# Side-chain swaps in a minibinder against a ricin B lectin domain protein

The starting design is an 81-residue minibinder with three helices, and modelling cannot settle how it sits on its target. That target is a ricin B lectin domain-containing protein from Kitasatospora aureofaciens, possibly represented here by a single domain.

Target sequence: MTRLAVLLGLMTALLGTSVEPASAAPGDLISPITIVNSATSGHLLPWGFGDDHDDNIWMVAANSATRGDQWTLEELQGGYYLIRNNATGKCLKPAPFTYFGKTYVTQASCNDSFEFQWELAHSVFTNLYKIVNRSTRQAMTPYQNLPDQVVVLDTNSNDAKNWWSLASI

Starting design: MALDEDSDDEEAIRFLRHMAKGLARRLERAKDDGTSRDALKRFARMFLAVLQEIRSGAKSSKARSELQEIIEYARRILESQ

Computed backbone of the complex, before any changes:
């Protein structure tokens, strides 16, 4: 028993390194959640606060209201996720066009293309996530570090605006 | 810039008009709810700022003119609130 603490630490470390998100098995749904920017405190929600179900509307990181800010994560094979808005029923994807080299985040009816698939890159130190598009390899971020901003895809870096808090409601 | 500039510009401008009209509808519906209206006004100001950046980078005279129309529409809606 003189090595028990070391063995438990190694077994704990090995078990800890094999831990996947508790509800992230393939096919599992995690709902409802909020997705809140760590730098701006903006809540991710669709333009129109969930009343506008049209394709290709912008997503915003909203500080002034939270209506429409509830999401469902659906885990896919390979550890990627669909991110569906509970109010509109639509999934997040890159917009079909760019402005000034930036792609806006928008919504559409979900399908199995990579543009609807997102990696949730976790930091255990902060318990925050980068939300990285499988097709573009870019990270979700508010346009500026200011309240009430349009959400875009930008360089996948550790910039403060790239980090999001995901919380069960 | 877009590989098919005229087609991409036309589609983008259609979406921007759609969003501006949707903003106007939401502001009208929220006129008796100060909290929702204030939030939509902030989105409108952000929308205007982004539209002005998009227009300043647009190369087509047609696209710049159509973007200016959308900007003026959104500004009038915001000012009427």
């Amino acid at each position: 028993m003189t090595r028990l603490a070391v063995l438990l630490g190694l077994m704990t470390a090995l078990l800890g390194t094999s831990v996947e998100p508790a509800s992230a098995a393939p096919g599992d749904l995690i709902s409802p959640i909020t997705i809140v920017n760590s730098a701006t405190s903006g809540h991710l929600l669709p333009w129109g606060f969930g009343d506008d179900h049209d394709d290709n509307i912008w997503m915003v990181a909203a500080n002034s209201a939270t209506r429409g800010d509830q999401w469902t994560l659906e885990e896919l094979q390979g550890g990627y996720y669909l991110i569906r808005n509970n109010a509109t029923g639509k999934c997040l994807k890159p917009a079909p066009f760019t402005y000034f080299g930036k792609t806006y985040v928008t919504q559409a009816s979900c399908n199995d293309s990579f543009e609807f698939q997102w990696e949730l890159a976790h930091s255990v130190f902060t318990n925050l996530y980068k939300i990285v598009n499988r097709s573009t390899r870019q990270a979700m971020t508010p346009y500026q570090n200011l309240p009430d901003q349009v959400v875009v895809l930008d360089t996948n870096s550790n910039d403060a605006k790239n980090w999001w808090s995901l919380a069960s409601i | 810039m877009a590989l098919d500039e005229d087609s991409d510009d036309e589609e983008a401008i259609r979406f921007l008009r759609h969003m501006a009209k949707g903003l106007a509808r939401r502001l009208e519906r929220a006129k008796d709810d100060g909290t929702s209206r204030d939030a939509l006004k902030r989105f409108a100001r952000m929308f205007l700022a982004v539209l002005q950046e998009i227009r300043s980078g647009a190369k087509s005279s047609k696209a710049r003119s159509e973007l200016q129309e959308i900007i003026e529409y959104a500004r009038r809606i915001l000012e009427s609130q």

Every structure and binding verdict here comes from computation, not experiment. All swaps are made in the binder, and each mutant is built on and compared with the current lead, the best design so far.

## 1. What does swapping arginine 26 to glutamine do?

Result: The swap is predicted to be beneficial and is carried forward. The binder now takes a defined position, with Gln26 in helix 1 just brushing target Gly48, Phe49 and Asp51. Such light contacts do not explain the gain.

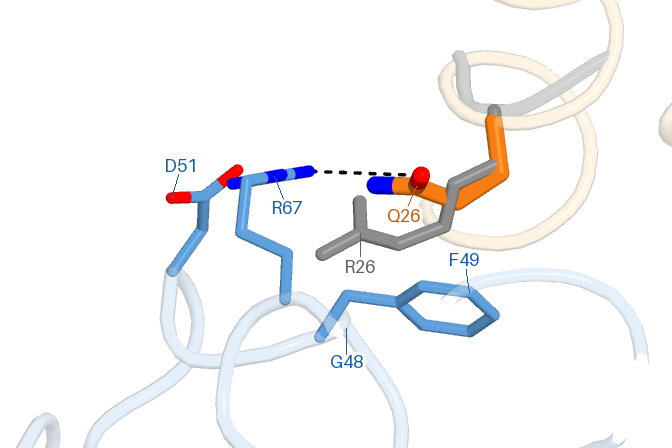
Arginine 26 to glutamine near target Gly48, Phe49, Asp51 and Arg67, with the old binder laid onto the new pose (old side chain gray, new orange, target residues blue). Only one of the repeated predictions is pictured each time, with dashes for its possible hydrogen bonds; a bond that most other predictions lack is treated as absent in the text.

## 2. How does alanine 12 to valine fare?

Result: Predicted affinity is lower. Ala12 in helix 1 rests against target Phe97, and with valine the binder can no longer be placed reliably. The branched side chain may need more room than this spot offers.

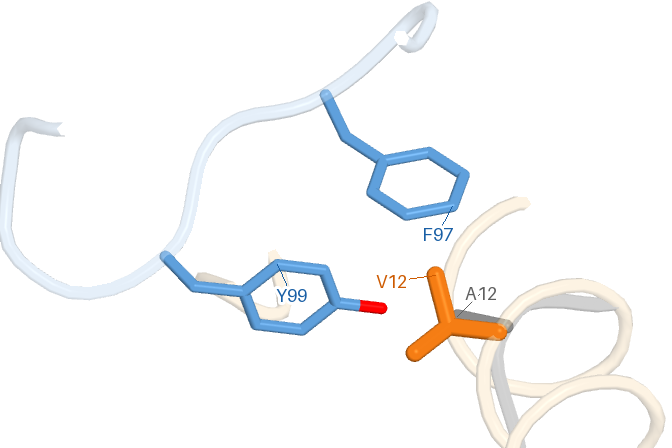
Alanine 12 to valine beside target Phe97 and Tyr99, with the mutant laid onto the earlier pose.

## 3. What follows from glutamate 53 to lysine?

Result: This is a predicted loss. Glu53 in helix 2 lies against target Phe100, and reversing its charge leaves the binding mode uncertain. That contact alone does not explain a charge preference.

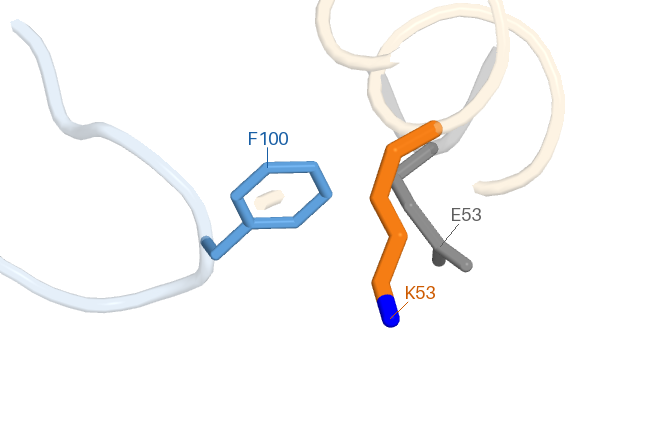
Glutamate 53 to lysine, with target Phe100.

## 4. What about arginine 42 to leucine?

Result: The mutant is inferior by the score. Arg42 in helix 2 forms a salt bridge with target Asp148. Uncharged leucine cannot do the same, which may be why the mutant finds no convincing placement.

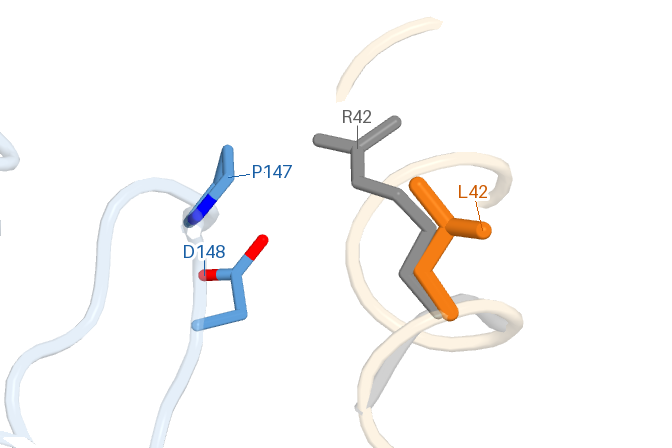
Arginine 42 to leucine near target Pro147 and Asp148, with the mutant laid onto the earlier pose.

## 5. How does glutamate 53 to phenylalanine compare?

Result: The swap is predicted to be deleterious. A ring could in principle take over glutamate's contact with target Phe100, yet the binder's position becomes unresolved. Together with the lysine mutant, this suggests that position 53 prefers an acidic side chain.

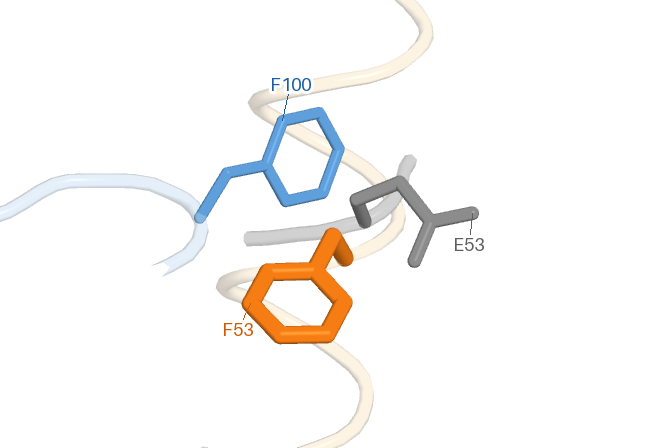
Glutamate 53 to phenylalanine, with target Phe100.

## 6. What does glycine 22 to lysine change?

Result: Predicted affinity is far higher, and this mutant becomes the current lead. Gly22 in helix 1 makes no lasting contact, whereas Lys22 lies against target Asp52 and forms salt bridges with it and target Asp54. A long, positive side chain probably complements this acidic loop.

Elsewhere, binder Asp9, Ile13 and Ala63 gather around target Phe100, while binder Ile54 leaves target Tyr99.

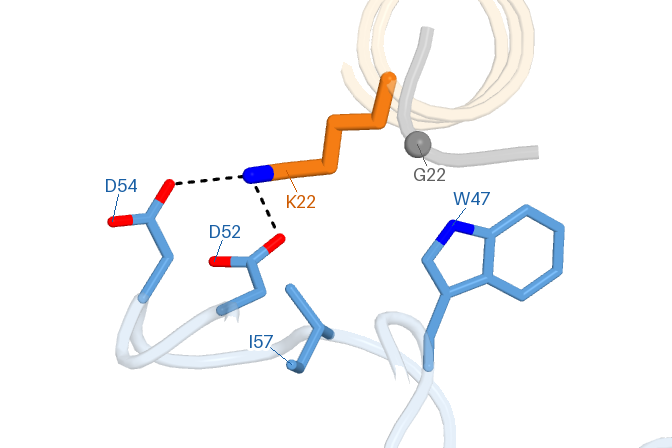
Glycine 22 to lysine, with target Trp47, Asp52, Asp54 and Ile57.

## 7. What happens with glutamate 11 to aspartate plus phenylalanine 47 to alanine?

Result: The pair gives a predicted loss. Position 11 in helix 1 still touches target Phe97. In helix 2, Phe47 meets target Trp47 and Trp58, but Ala47 reaches only Trp58.

Despite some new contacts elsewhere, binder Asp9 and Ile13 lose target Phe100, and binder Glu53 loses its packing against target Tyr143. The missing ring is a plausible cause, but the two swaps cannot be separated.

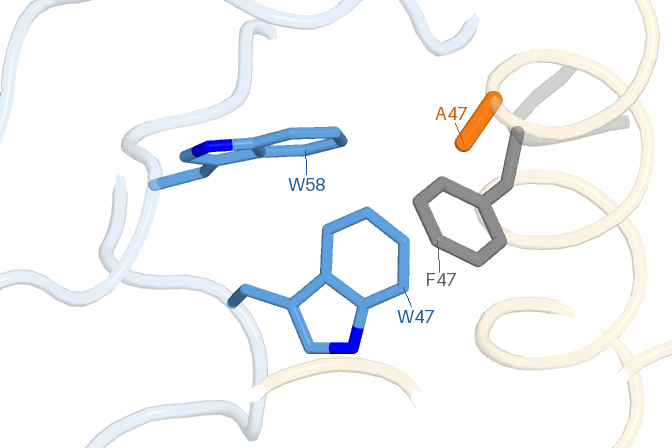
Phenylalanine 47 to alanine, with target Trp47 and Trp58.

## 8. How does alanine 12 to methionine fare?

Result: The mutant is far inferior by the score. Ala12 now touches both Phe97 and Tyr99 of the target, and Met12 keeps only Tyr99. Binder Phe15 gains target Trp58, but binder Asp9, Ile13 and Ala63 all lose target Phe100. As with valine, extra bulk seems to fit poorly against this aromatic loop.

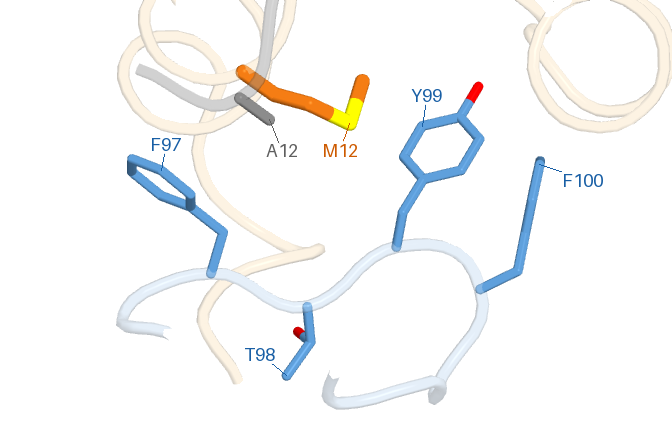
Alanine 12 to methionine, with target Phe97, Thr98, Tyr99 and Phe100.

## 9. What does phenylalanine 47 to tyrosine do?

Result: The swap is predicted to be neutral, so the current lead keeps Phe47. Either ring sits against target Trp47 and Trp58, and the added hydroxyl brings no evident new interaction.

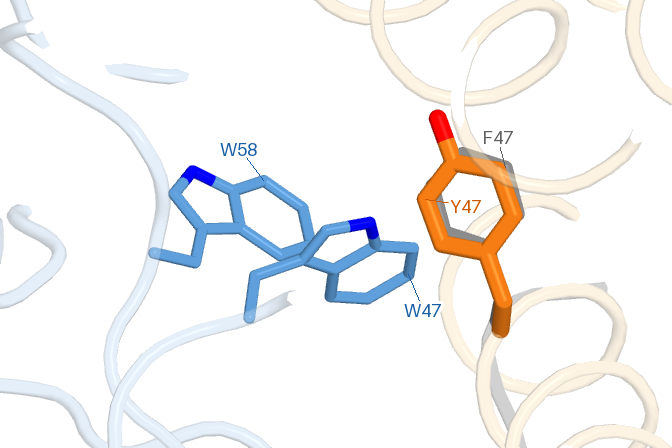
Phenylalanine 47 to tyrosine, with target Trp47 and Trp58.

## 10. What follows from alanine 63 to valine?

Result: There is a large predicted loss. Ala63 in helix 3 touches target Phe100, while Val63 has no persistent partner on the target. Binder Asp9, Ile13 and Leu67 also lose that ring, and new contacts from binder Phe15 and Lys22 do not compensate. Valine probably crowds the space where the ring fits.

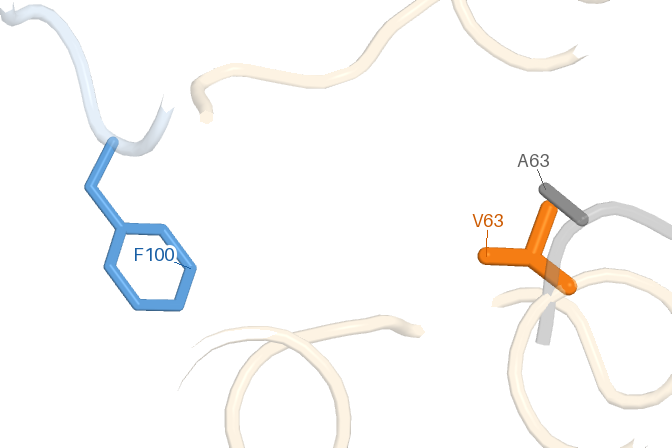
Alanine 63 to valine, with target Phe100.

## 11. What happens with methionine 19 to leucine plus glutamate 53 to aspartate?

Result: The mutant is superior by the score, and both swaps are carried forward. Leu19 in helix 1 keeps methionine's contacts with target Trp47 and Trp58 and adds target Ile57, which binder Lys22 now also touches. Glu53 hydrogen-bonds to target Tyr143 and lies against it, whereas the shorter Asp53 only grazes it.

Better hydrophobic packing may outweigh the weaker polar contact, but neither swap is tested alone.

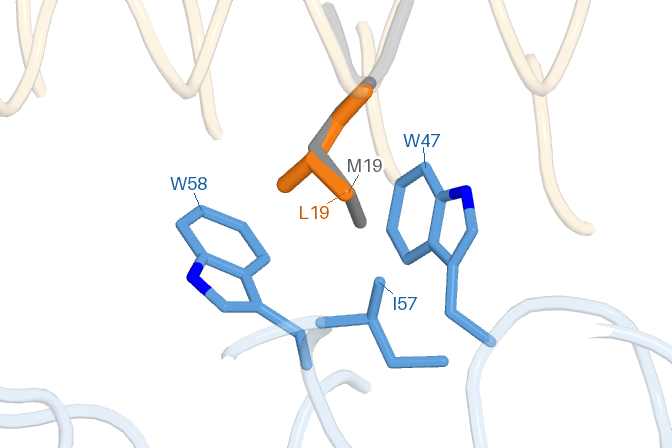
Methionine 19 to leucine, with target Trp47, Ile57 and Trp58.

## 12. What about methionine 46 to leucine?

Result: A predicted gain makes this mutant the current lead. Met46 in helix 2 contacts target Gln149 and Val150, while Leu46 contacts target Phe49, Asp148 and Gln149. Binder Gln26 gains hydrogen bonds to target Trp47 and Asp52, and binder Arg42 settles against target Phe49.

Binder Phe15, Leu19 and Lys22 give up packing against target Tyr99, Ile57 and Asp52, respectively. The shorter, branched leucine may help by letting the helices reseat.

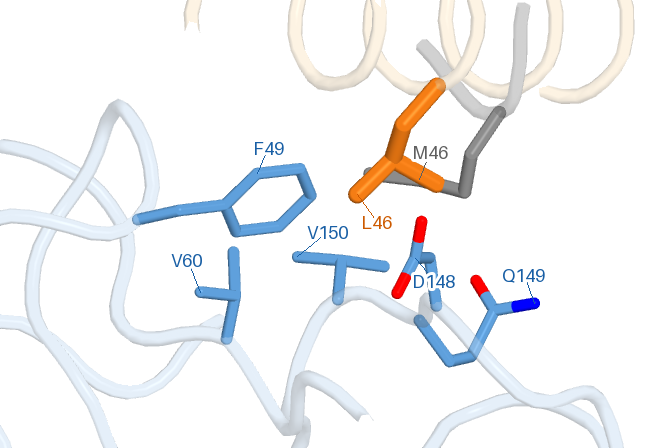
Methionine 46 to leucine, with target Phe49, Val60, Asp148, Gln149 and Val150.

## 13. How do glutamate 11 to phenylalanine and phenylalanine 47 to glutamate fare together?

Result: Predicted affinity is far lower. In the current lead, Glu11 touches target Phe97, and Phe47 touches target Trp47 and Trp58. The mutant has no dependable docking position. Burying a charge against two tryptophans is probably costly, although the swap at position 11 may contribute.

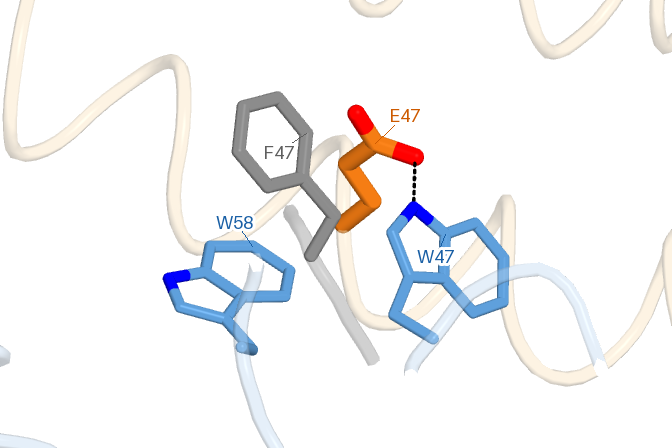
Phenylalanine 47 to glutamate, with target Trp47 and Trp58.

## 14. What does phenylalanine 47 to tyrosine do in the current lead?

Result: This time the swap is predicted to be deleterious. Tyr47 retains the contacts with target Trp47 and Trp58, while binder Leu46 gains target Val150 and binder Ile54 loses target Tyr99. These shifts do not clearly explain the loss, but the effect of a swap can evidently depend on the surrounding sequence.

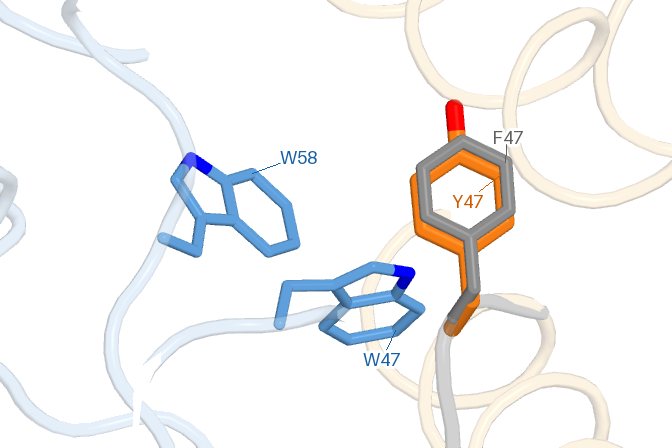
Phenylalanine 47 to tyrosine, beside target Trp47 and Trp58.

## 15. How does leucine 40 to alanine compare?

Result: The mutant is inferior by the score. Leu40 in helix 2 only skims target Gly48, and Ala40 makes no sustained contact. Binder Lys22 loses target Trp47, binder Gln26 its hydrogen bond to target Asp52, and binder Arg42 its packing against target Phe49, although other contacts form. Leucine may act indirectly, by holding the helices in place.

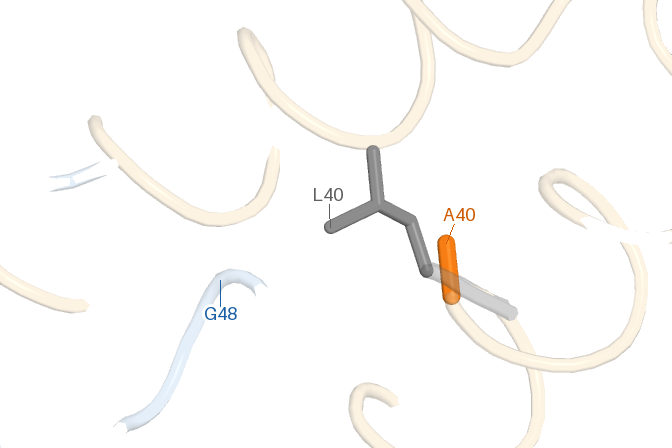
Leucine 40 to alanine, with target Gly48.

## The final design

The best design is mutant 12, which is far superior to the start by the score and has a confidently modelled interface. It differs from the start by Leu19, Lys22, Gln26, Leu46 and Asp53.

Final sequence: MALDEDSDDEEAIRFLRHLAKKLARQLERAKDDGTSRDALKRFARLFLAVLQDIRSGAKSSKARSELQEIIEYARRILESQ

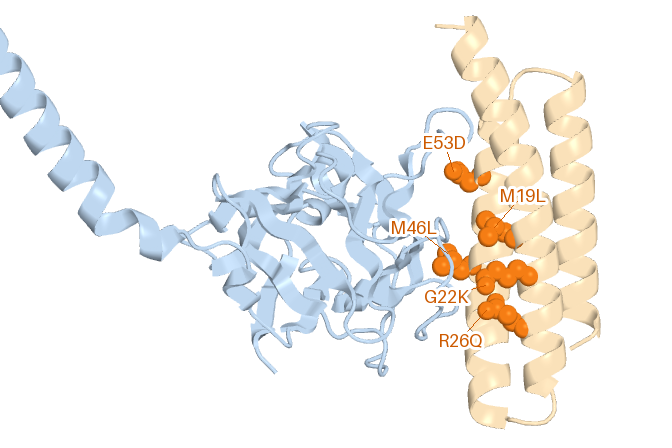
The whole final complex, with the target pale blue, the binder pale orange and side chains that differ from the start as orange spheres.

## What this target wants from a binder

The predictions favor a hydrophobic face over the target's aromatic residues. Binder Leu16, Leu19, Phe43, Phe47 and Val50 together cover target Trp47 and Trp58, while binder Leu46 meets target Phe49. At binder position 47, phenylalanine is the safest residue tried, with tyrosine neutral at best.

They also favor alanine at binder positions 12 and 63, next to the target loop from Phe97 to Phe100. This appears to leave room for binder Asp9, Ile13, Ile54 and Leu67 to surround target Phe100.

Around that core, the models favor matched polar partners. Binder Lys22 pairs with target Asp52 and Asp54, and binder Arg42 with target Asp148. In the final model, binder Gln26 hydrogen-bonds to target Trp47 and Asp52, and binder Asp53 to target Tyr143.

The predictions argue against adding bulk at binder positions 12 or 63, placing lysine or phenylalanine at 53, replacing the arginine at 42 with leucine, or trimming the leucine at 40. Removing the ring at 47 also looks unfavorable, though that evidence comes only from paired swaps.